Design review of a nanobody against an Acidobacteriota transport-associated protein

The starting design is a 117-residue nanobody (VHH) that lies with its framework face, CDR2 and CDR3 against a helix of the target, a transport-associated protein from Acidobacteriota. No experiment stands behind the structures or binding outcomes described here; all are predictions.

Target sequence: MLPYYGVFDNLAFSINGSSVTLYGQVVRPTTRSDAEHAVKRIPGITRVVNNIRVLPLSRIDDSIRNQTYRSIARTGGLYRYLQGTNPSIHIVVDRGHVTLEGIVSGRGDRTLAYVAANQVPGVFSVTNNLRVNGESELR

Starting design: QVQLVESGGGLVQSGDSLRLSCTASGRISDLNSMGWYRQAPGKRRELVADIDRSGSTEYADSVKGRFTISRDNTKDTVYLQMNSLKPEDTAVYYCNAEGRGTYTQYWGKGTQVTVSS

Modelled complex:
């Protein structure tokens, strides 16, 4: 449905009646428009509000994306969260600030993903928003 | 700020047991979780065991059945009982704590465990 939605993008939505609001951050503008078009095709939807942000074009941020991906992928079994058509970890990079989004199966994996991301040169900060299956909401 | 001090590491033979201790500078009942990670030369740090506020535990597959994590809230200390040690368990073992609300990570300086064959 969204062929270019990947590990470096993060999308979310909310529904109110027949209205859908889209949120998140994406690398490519085409991913933003494709998401809107996909939702508009759903029967019963009469309004789509597109609040998706397109991340700035940046060679430095692209380097951080690739290095963060590799650092997490080579860390103790974490590559399984990055593979496939529906990665469970999403790596959002905006002007050197890395945010980890998604779901992992254990607290150890959340901690190790954070460590791996912090090892990447040029990263200004890492925000760890990973959730653990079966754990309470962030406190 | 939480400070973590590990103890109990050393050199042992295959099949031996060791008990690691990690004492926190604050009340461990106020932390989200505490646990143990290890790093062997040339390898990335990996989870060994973790225990949360409710007492729920998590173990790496490689140590299940041999290692037991426990805590003593009256001493603000977390223990790792390591039985049936193997040369593959050789590593620096780091104590970790995760703060409530923000998931701030605190790390000890590590203690060396060496298992000779």
């Amino acid at each position: 449905m969204l062929p270019y939605y990947g590990v470096f993008d993060n999308l979310a939505f909310s529904i109110n009646g027949s209205s859908v609001t889209l949120y998140g951050q994406v690398v490519r503008p085409t991913t933003r428009s494709d998401a809107e078009h996909a939702v508009k095709r759903i029967p019963g939807i009469t309004r789509v509000v597109n609040n998706i942000r397109v991340l700035p074009l940046s060679r430095i941020d692209d380097s951080i994306r690739n290095q963060t991906y590799r650092s997490i992928a080579r860390t103790g079994g974490l590559y399984r969260y990055l593979q496939g058509t529906n990665p469970s970890i999403h790596i959002v990079v905006d002007r050197g600030h890395v945010t980890l989004e998604g779901i992992v199966s254990g607290r150890g994996d959340r901690t190790l993903a954070y460590v791996a991301a912090n090892q990447v040169p040029g990263v200004f900060s890492v925000t760890n928003n990973l959730r653990v299956n079966g754990e309470s909401e962030l406190r | 700020q939480v400070q973590l001090v590990e103890s109990g590491g050393g050199l042992v033979q295959s099949g031996d047991s060791l008990r690691l201790s990690c004492t926190a500078s604050g009340r461990i009942s106020d932390l989200n979780s505490m646990g143990w990670y290890r790093q062997a030369p040339g390898k990335r740090r990996e989870l060994v065991a973790d225990i949360d506020r409710s007492g729920s535990t998590e173990y790496a597959d490689s140590v299940k059945g041999r290692f037991t994590i426990s805590r003593d809230n009256t001493k603000d200390t977390v223990y790792l009982q390591m039985n049936s040690l193997k040369p593959e368990d050789t590593a620096v073992y780091y104590c970790n704590a995760e703060g409530r609300g923000t998931y701030t990570q605190y790390w000890g300086k590590g203690t060396q465990v060496t298992v000779s064959s």

Residues are numbered sequentially along each chain, with no antibody scheme applied. The binder's framework residues Tyr37, Leu47 and Trp107 cover target Gly108, Thr111, Leu112 and Val115 on the helix, while binder Arg44 reaches target Arg74 and Thr75. In CDR2, Asp50, Asp52, Ser56 and Glu58 gather around target Arg107 at the start of the helix. In CDR3, Glu98 and Tyr103 meet target Arg110, and Gln105 rests against target Thr111 and Tyr114.

The first mutant is N32M+Y103R. Asn32, in CDR1, only grazes target Arg110 and Glu135, while Tyr103 lies against Arg110. Judged against the starting design, the pair confers improved predicted binding and becomes the current lead. Met32 touches target Arg139 and Arg103 hydrogen bonds to the backbone of target Asn128, though binder Gln105 loses contact with target Thr111. Either new contact could explain the gain, and neither change is tested alone.

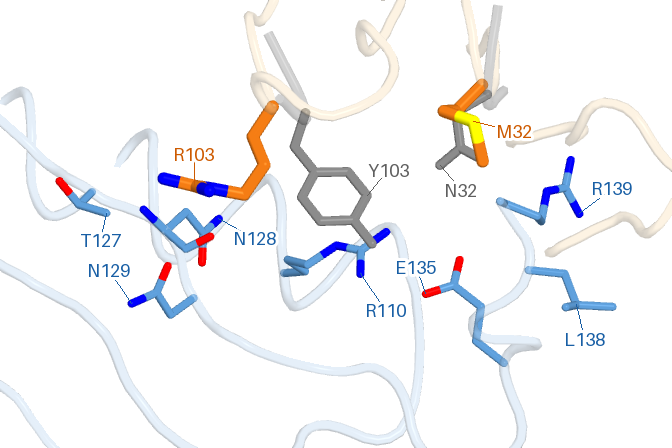
N32M+Y103R near target Arg110, Asn128, Glu135 and Arg139, with old side chains gray, new ones orange and target residues blue. The close-ups each come from a single predicted structure, whose polar contacts are dashed; the discussion ignores those that don't recur across predictions.

D52N removes the charge from a CDR2 aspartate that lies against target Arg107 and forms a salt bridge with it. With this change, the binder is predicted to bind about as before, and the lead keeps Asp52. Asn52 still touches the arginine without the salt bridge, which suggests that a compact polar shape matters more here than charge.

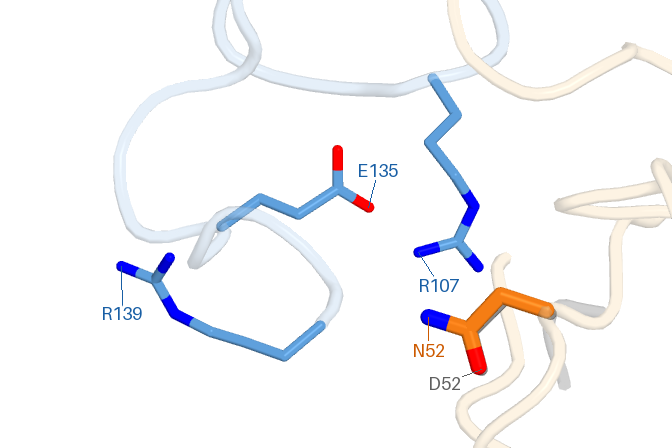
D52N beside target Arg107, Glu135 and Arg139.

S56Y+E58D alters two CDR2 residues. Ser56 hydrogen bonds through its backbone to target Arg107, and Glu58 touches target Gly106 while hydrogen bonding to the backbone of Arg107 and Gly108. The pair is predicted to be strongly unfavorable for binding and is dropped. No reliable bound arrangement emerges. The shorter aspartate may fail to reach the target backbone, or the tyrosine may crowd the loop, but the effects cannot be separated.

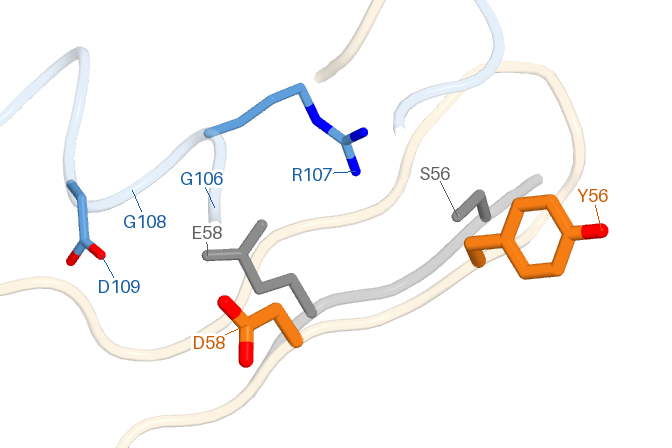
S56Y+E58D with target Gly106, Arg107, Gly108 and Asp109.

D52Y puts an aromatic ring in place of the aspartate paired with target Arg107. Predicted affinity is severely compromised, and the lead stands. The mutant cannot be placed on the target with confidence. Since asparagine is tolerated here, the ring's bulk is a likelier cause than the missing charge.

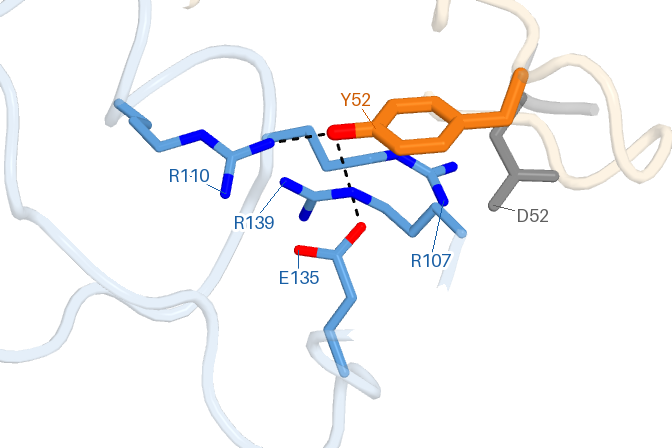
D52Y among target Arg107, Arg110, Glu135 and Arg139.

D52L+Q105D replaces the same aspartate along with CDR3 Gln105, which rests on target Tyr114. This mutant is expected to leave the binder far less able to bind, and it is set aside. Its position on the target is uncertain. Leucine offers target Arg107 no polar partner, and a short acid may be a poor neighbor for the target's tyrosine ring; either or both could be responsible.

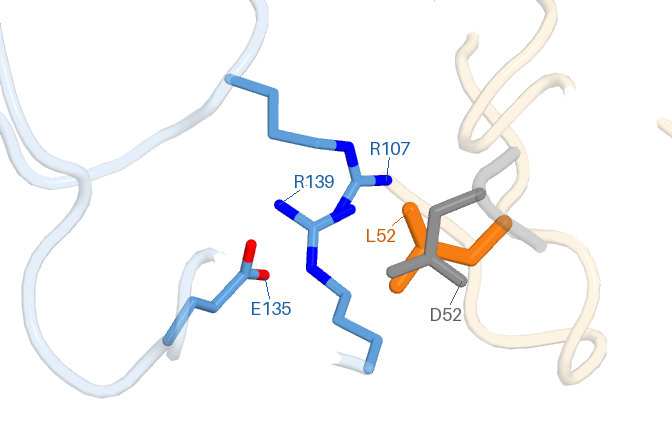
D52L near target Arg107, Glu135 and Arg139.

D50S+D52N neutralizes both CDR2 aspartates that form salt bridges with target Arg107. Judged against the current lead, it confers essentially no change in predicted binding and is not carried forward. Ser50 hydrogen bonds to the arginine through both side chain and backbone. Asn52 stays against it and adds a hydrogen bond to target Glu135, and binder Glu58 also comes to touch the arginine. Neutral hydrogen bonds can apparently stand in for the salt bridges.

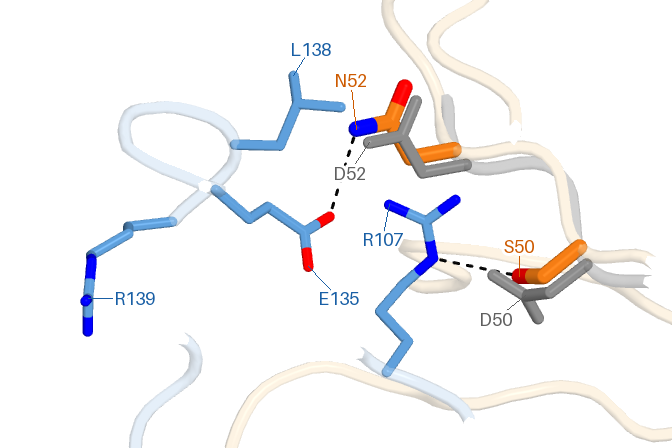
D50S+D52N with target Arg107, Glu135, Leu138 and Arg139.

Q105H introduces a small ring where the CDR3 glutamine touches target Tyr114. The modelled binder binds about as readily as before, so the lead is unchanged. His105 contacts both target Thr111 and Tyr114, and binder Arg44 gains hydrogen bonds to target Thr75 and the backbone of Ser71. The contacts do not explain why these additions bring no clear benefit.

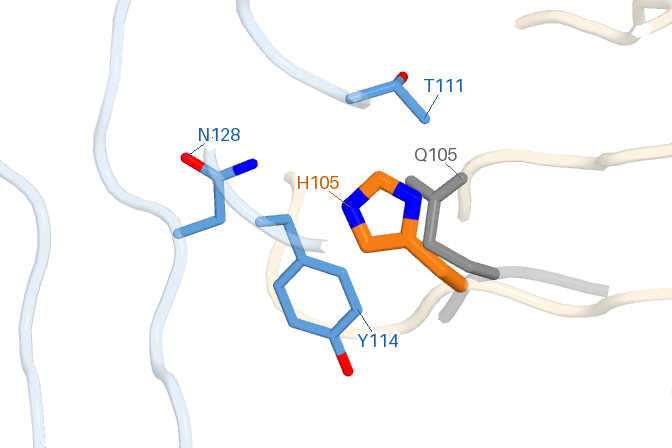
Q105H beside target Thr111, Tyr114 and Asn128.

Q105Y replaces that same glutamine on target Tyr114 with a larger ring bearing a hydroxyl. The change is predicted to be favorable for binding and joins the current lead. Tyr105 lies across target Thr111 and Tyr114 and hydrogen bonds to Asn128. Nearby, binder Thr102 now touches target Asn128, and the backbone of binder Arg103 bonds to target Tyr114. Histidine reaches the same helix residues, so tyrosine's advantage probably lies in spanning from the helix to the neighboring strand.

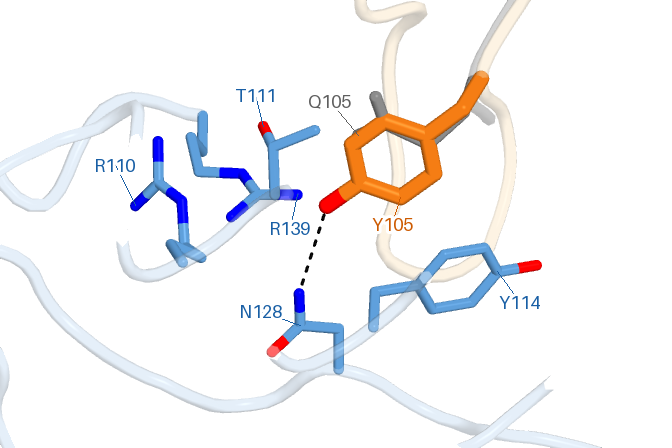
Q105Y with target Arg110, Thr111, Tyr114, Asn128 and Arg139.

Y105P exchanges that tyrosine, with its contacts to target Thr111, Tyr114 and Asn128, for proline. Computed affinity is compromised, and Tyr105 stays. Proline keeps only the Tyr114 contact. Binder Glu98 gains a hydrogen bond to target Thr111 but loses its salt bridges to Arg110 and Arg139, and binder Thr102 leaves target Asn128. Losing the aromatic ring and constraining the backbone may together shift CDR3.

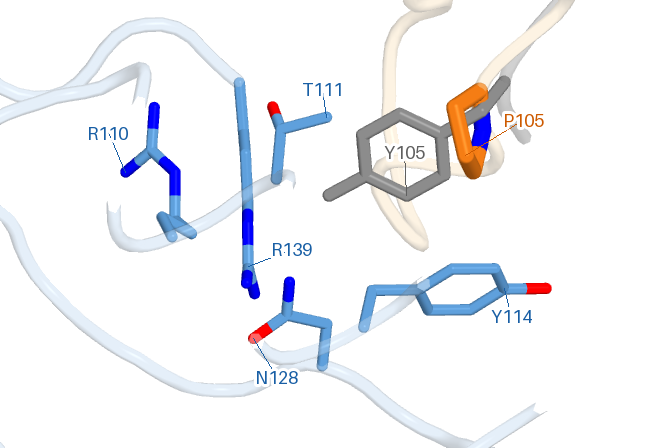
Y105P with target Arg110, Thr111, Tyr114, Asn128 and Arg139.

D50T swaps a CDR2 aspartate, salt-bridged to target Arg107, for a neutral, branched side chain. The change is predicted to leave the binder better able to bind, and it enters the current lead. Thr50 hydrogen bonds to the arginine, and binder Tyr105 gains a hydrogen bond to target Arg139, while binder Glu58 no longer leans on Arg107. Serine also bonds from this position but brings no gain alongside D52N, so threonine's extra methyl group may help to orient the hydroxyl or settle its neighbors.

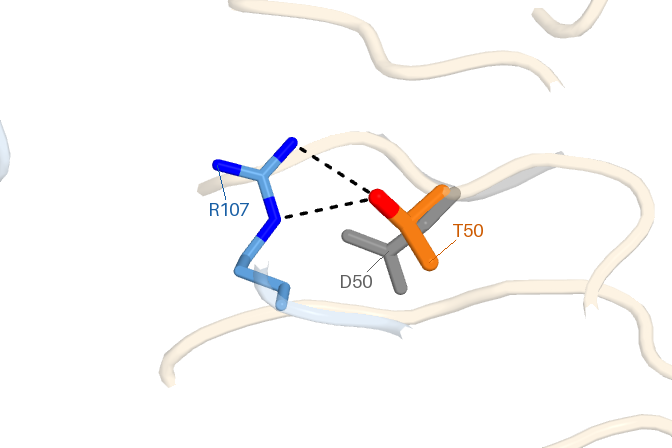
D50T next to target Arg107.

E58K reverses the charge of the CDR2 glutamate that touches target Gly106 and bonds to the backbone of Arg107 and Gly108. Judged against the current lead, it confers greatly diminished predicted binding and is discarded. No dependable placement is found. Backbone amides at the start of a helix favor an acidic cap, and lysine cannot accept their hydrogen bonds. It would probably also be repelled by target Arg107.

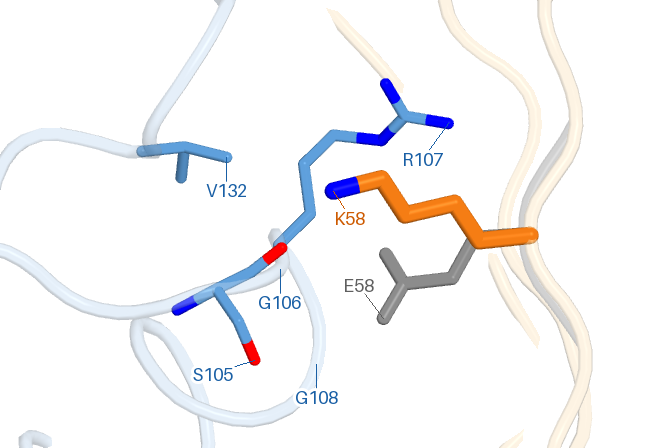
E58K laid onto the earlier design's pose, near target Ser105, Gly106, Arg107 and Gly108.

E98T shortens and neutralizes the CDR3 glutamate that forms salt bridges with target Arg110 and Arg139. The binder is now predicted to bind much less readily, so Glu98 is retained. Thr98 only brushes target Thr111. The backbone hydrogen bonds from binder Gly101 to target Arg139 and from binder Arg103 to target Tyr114 disappear, as does the contact with target Val126. The glutamate seems to anchor the rest of the loop by holding both arginines.

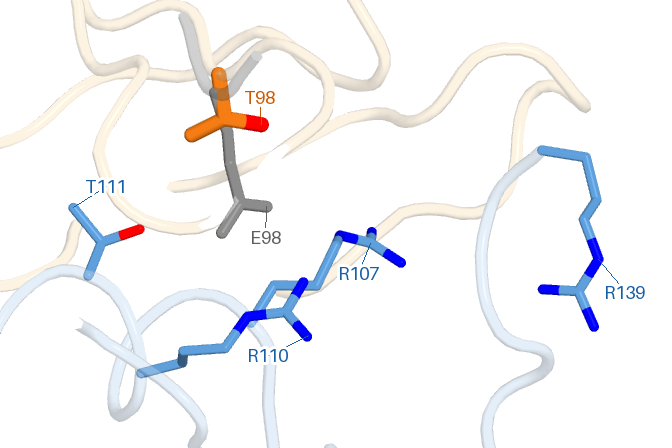
E98T among target Arg107, Arg110, Thr111 and Arg139.

D52Y+E98D changes the aspartate paired with target Arg107 and shortens the glutamate paired with target Arg110 and Arg139. The combination is computed to be highly unfavorable for binding and is not kept. It yields no trustworthy bound structure. D52Y alone causes a large loss in an earlier lead, so this result cannot show whether aspartate would serve at position 98.

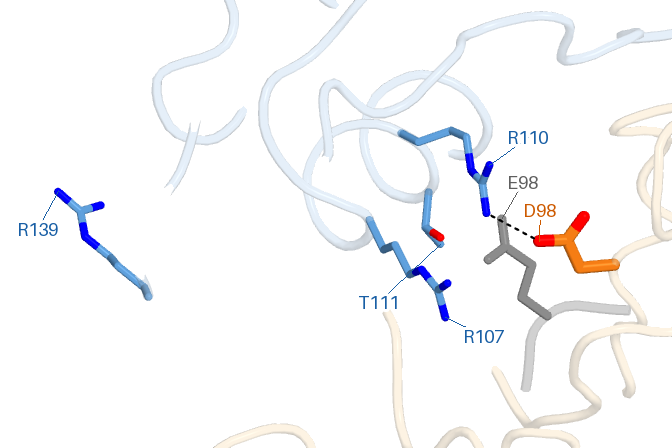
E98D among target Arg107, Arg110, Thr111 and Arg139.

Y105N puts a small amide in place of the CDR3 tyrosine, which by now touches target Thr111, Tyr114 and Asn128 and hydrogen bonds to Asn128 and Arg139. Predicted affinity falls sharply, and the lead keeps its tyrosine. Asn105 makes only faint contact with target Thr111. Binder Gly101, Thr102 and Arg103 lose contacts with target Arg139, Thr127 and Tyr114, respectively, although binder Met32 picks up target Leu138. Asparagine is probably too short to span the site and support the loop.

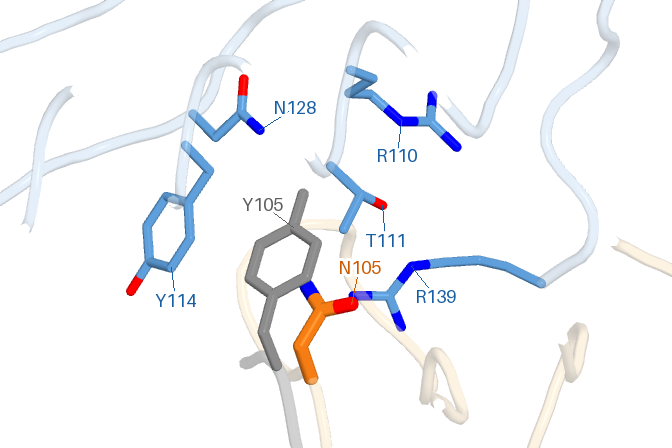
Y105N with target Arg110, Thr111, Tyr114, Asn128 and Arg139.

G99Y adds a large side chain at a CDR3 glycine that just skims target Arg139. The mutant is expected to be far less able to bind, and Gly99 remains. Tyr99 finds no lasting partner on the target. Binder Glu98 and Gly101 lose their hold on target Arg139, binder Thr102 leaves target Thr127, and binder Arg103 comes close to the like-charged target Arg110. Glycine likely permits a loop shape that tyrosine cannot adopt or fit into.

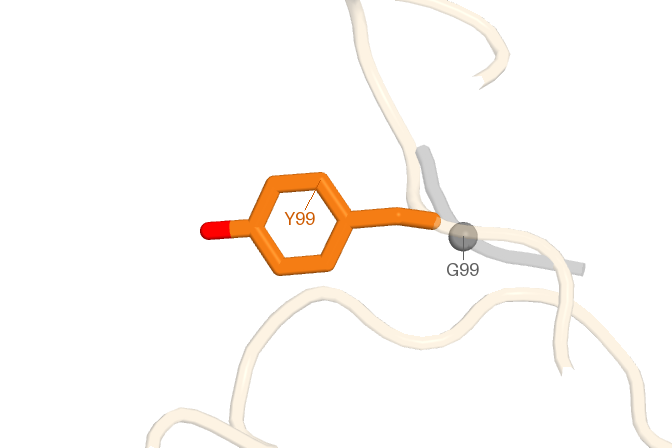
G99Y, with no target residue close enough to be drawn.

D52L+R103K replaces the aspartate paired with target Arg107 together with CDR3 Arg103, which touches target Val126, hydrogen bonds to Thr127 and bonds through its own backbone to Tyr114. Judged against the current lead, the pair confers much weaker predicted binding and is dropped. Leu52 touches target Arg107 without a salt bridge, and Lys103 touches target Thr127 without a hydrogen bond. Binder Glu98 and Tyr105 also lose their bonds to target Arg139. The loss of polar contacts plausibly explains the result, but it cannot be assigned to either change.

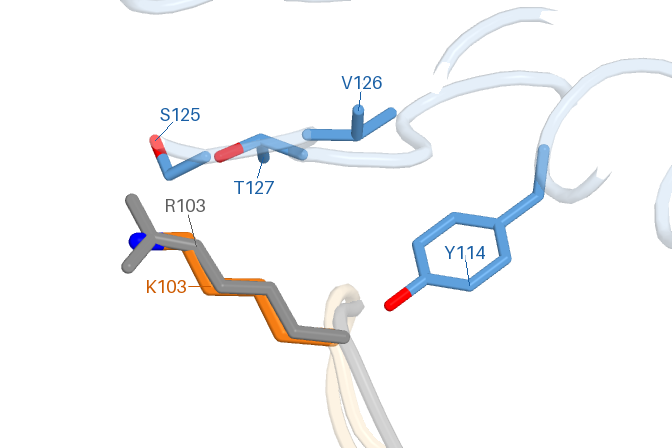
R103K beside target Tyr114, Ser125, Val126 and Thr127.

The best design overall carries N32M+D50T+Y103R+Q105Y. It is predicted to bind far better than the starting design, and its interface is modelled with confidence.

Final design: QVQLVESGGGLVQSGDSLRLSCTASGRISDLMSMGWYRQAPGKRRELVATIDRSGSTEYADSVKGRFTISRDNTKDTVYLQMNSLKPEDTAVYYCNAEGRGTRTYYWGKGTQVTVSS

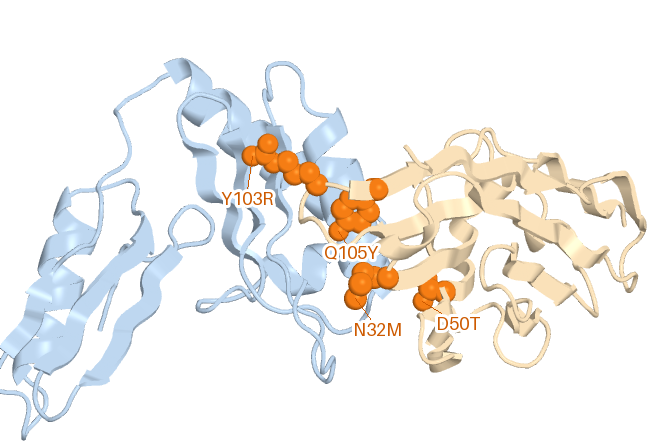
The whole final complex, with the target pale blue, the binder pale orange and the side chains of N32M+D50T+Y103R+Q105Y as orange spheres.

The predictions favor a binder that covers the target's helix with the hydrophobic framework residues Tyr37, Leu47 and Trp107, none of which is varied here, and surrounds target Arg107 with compact polar side chains. Threonine does best at binder position 50, aspartate or asparagine serves at 52, and glutamate at 58 caps the helix. In CDR3 they favor Glu98 between target Arg110 and Arg139, glycine at 99, and a tyrosine at 105 that reaches from target Thr111 and Tyr114 to Asn128. Binder Met32 and Arg103 are supported only as a pair, with the arginine meeting the target strand at Val126 and Thr127.

The predictions weigh against a bulky residue at binder position 52, a positive charge at 58, a short neutral residue at 98, a large side chain at 99, and proline or asparagine at 105. The target's arginines also differ in what they appear to need: Arg107 accepts neutral hydrogen-bonding partners in place of salt bridges, whereas Arg110 and Arg139 seem to require an acid that can reach them both.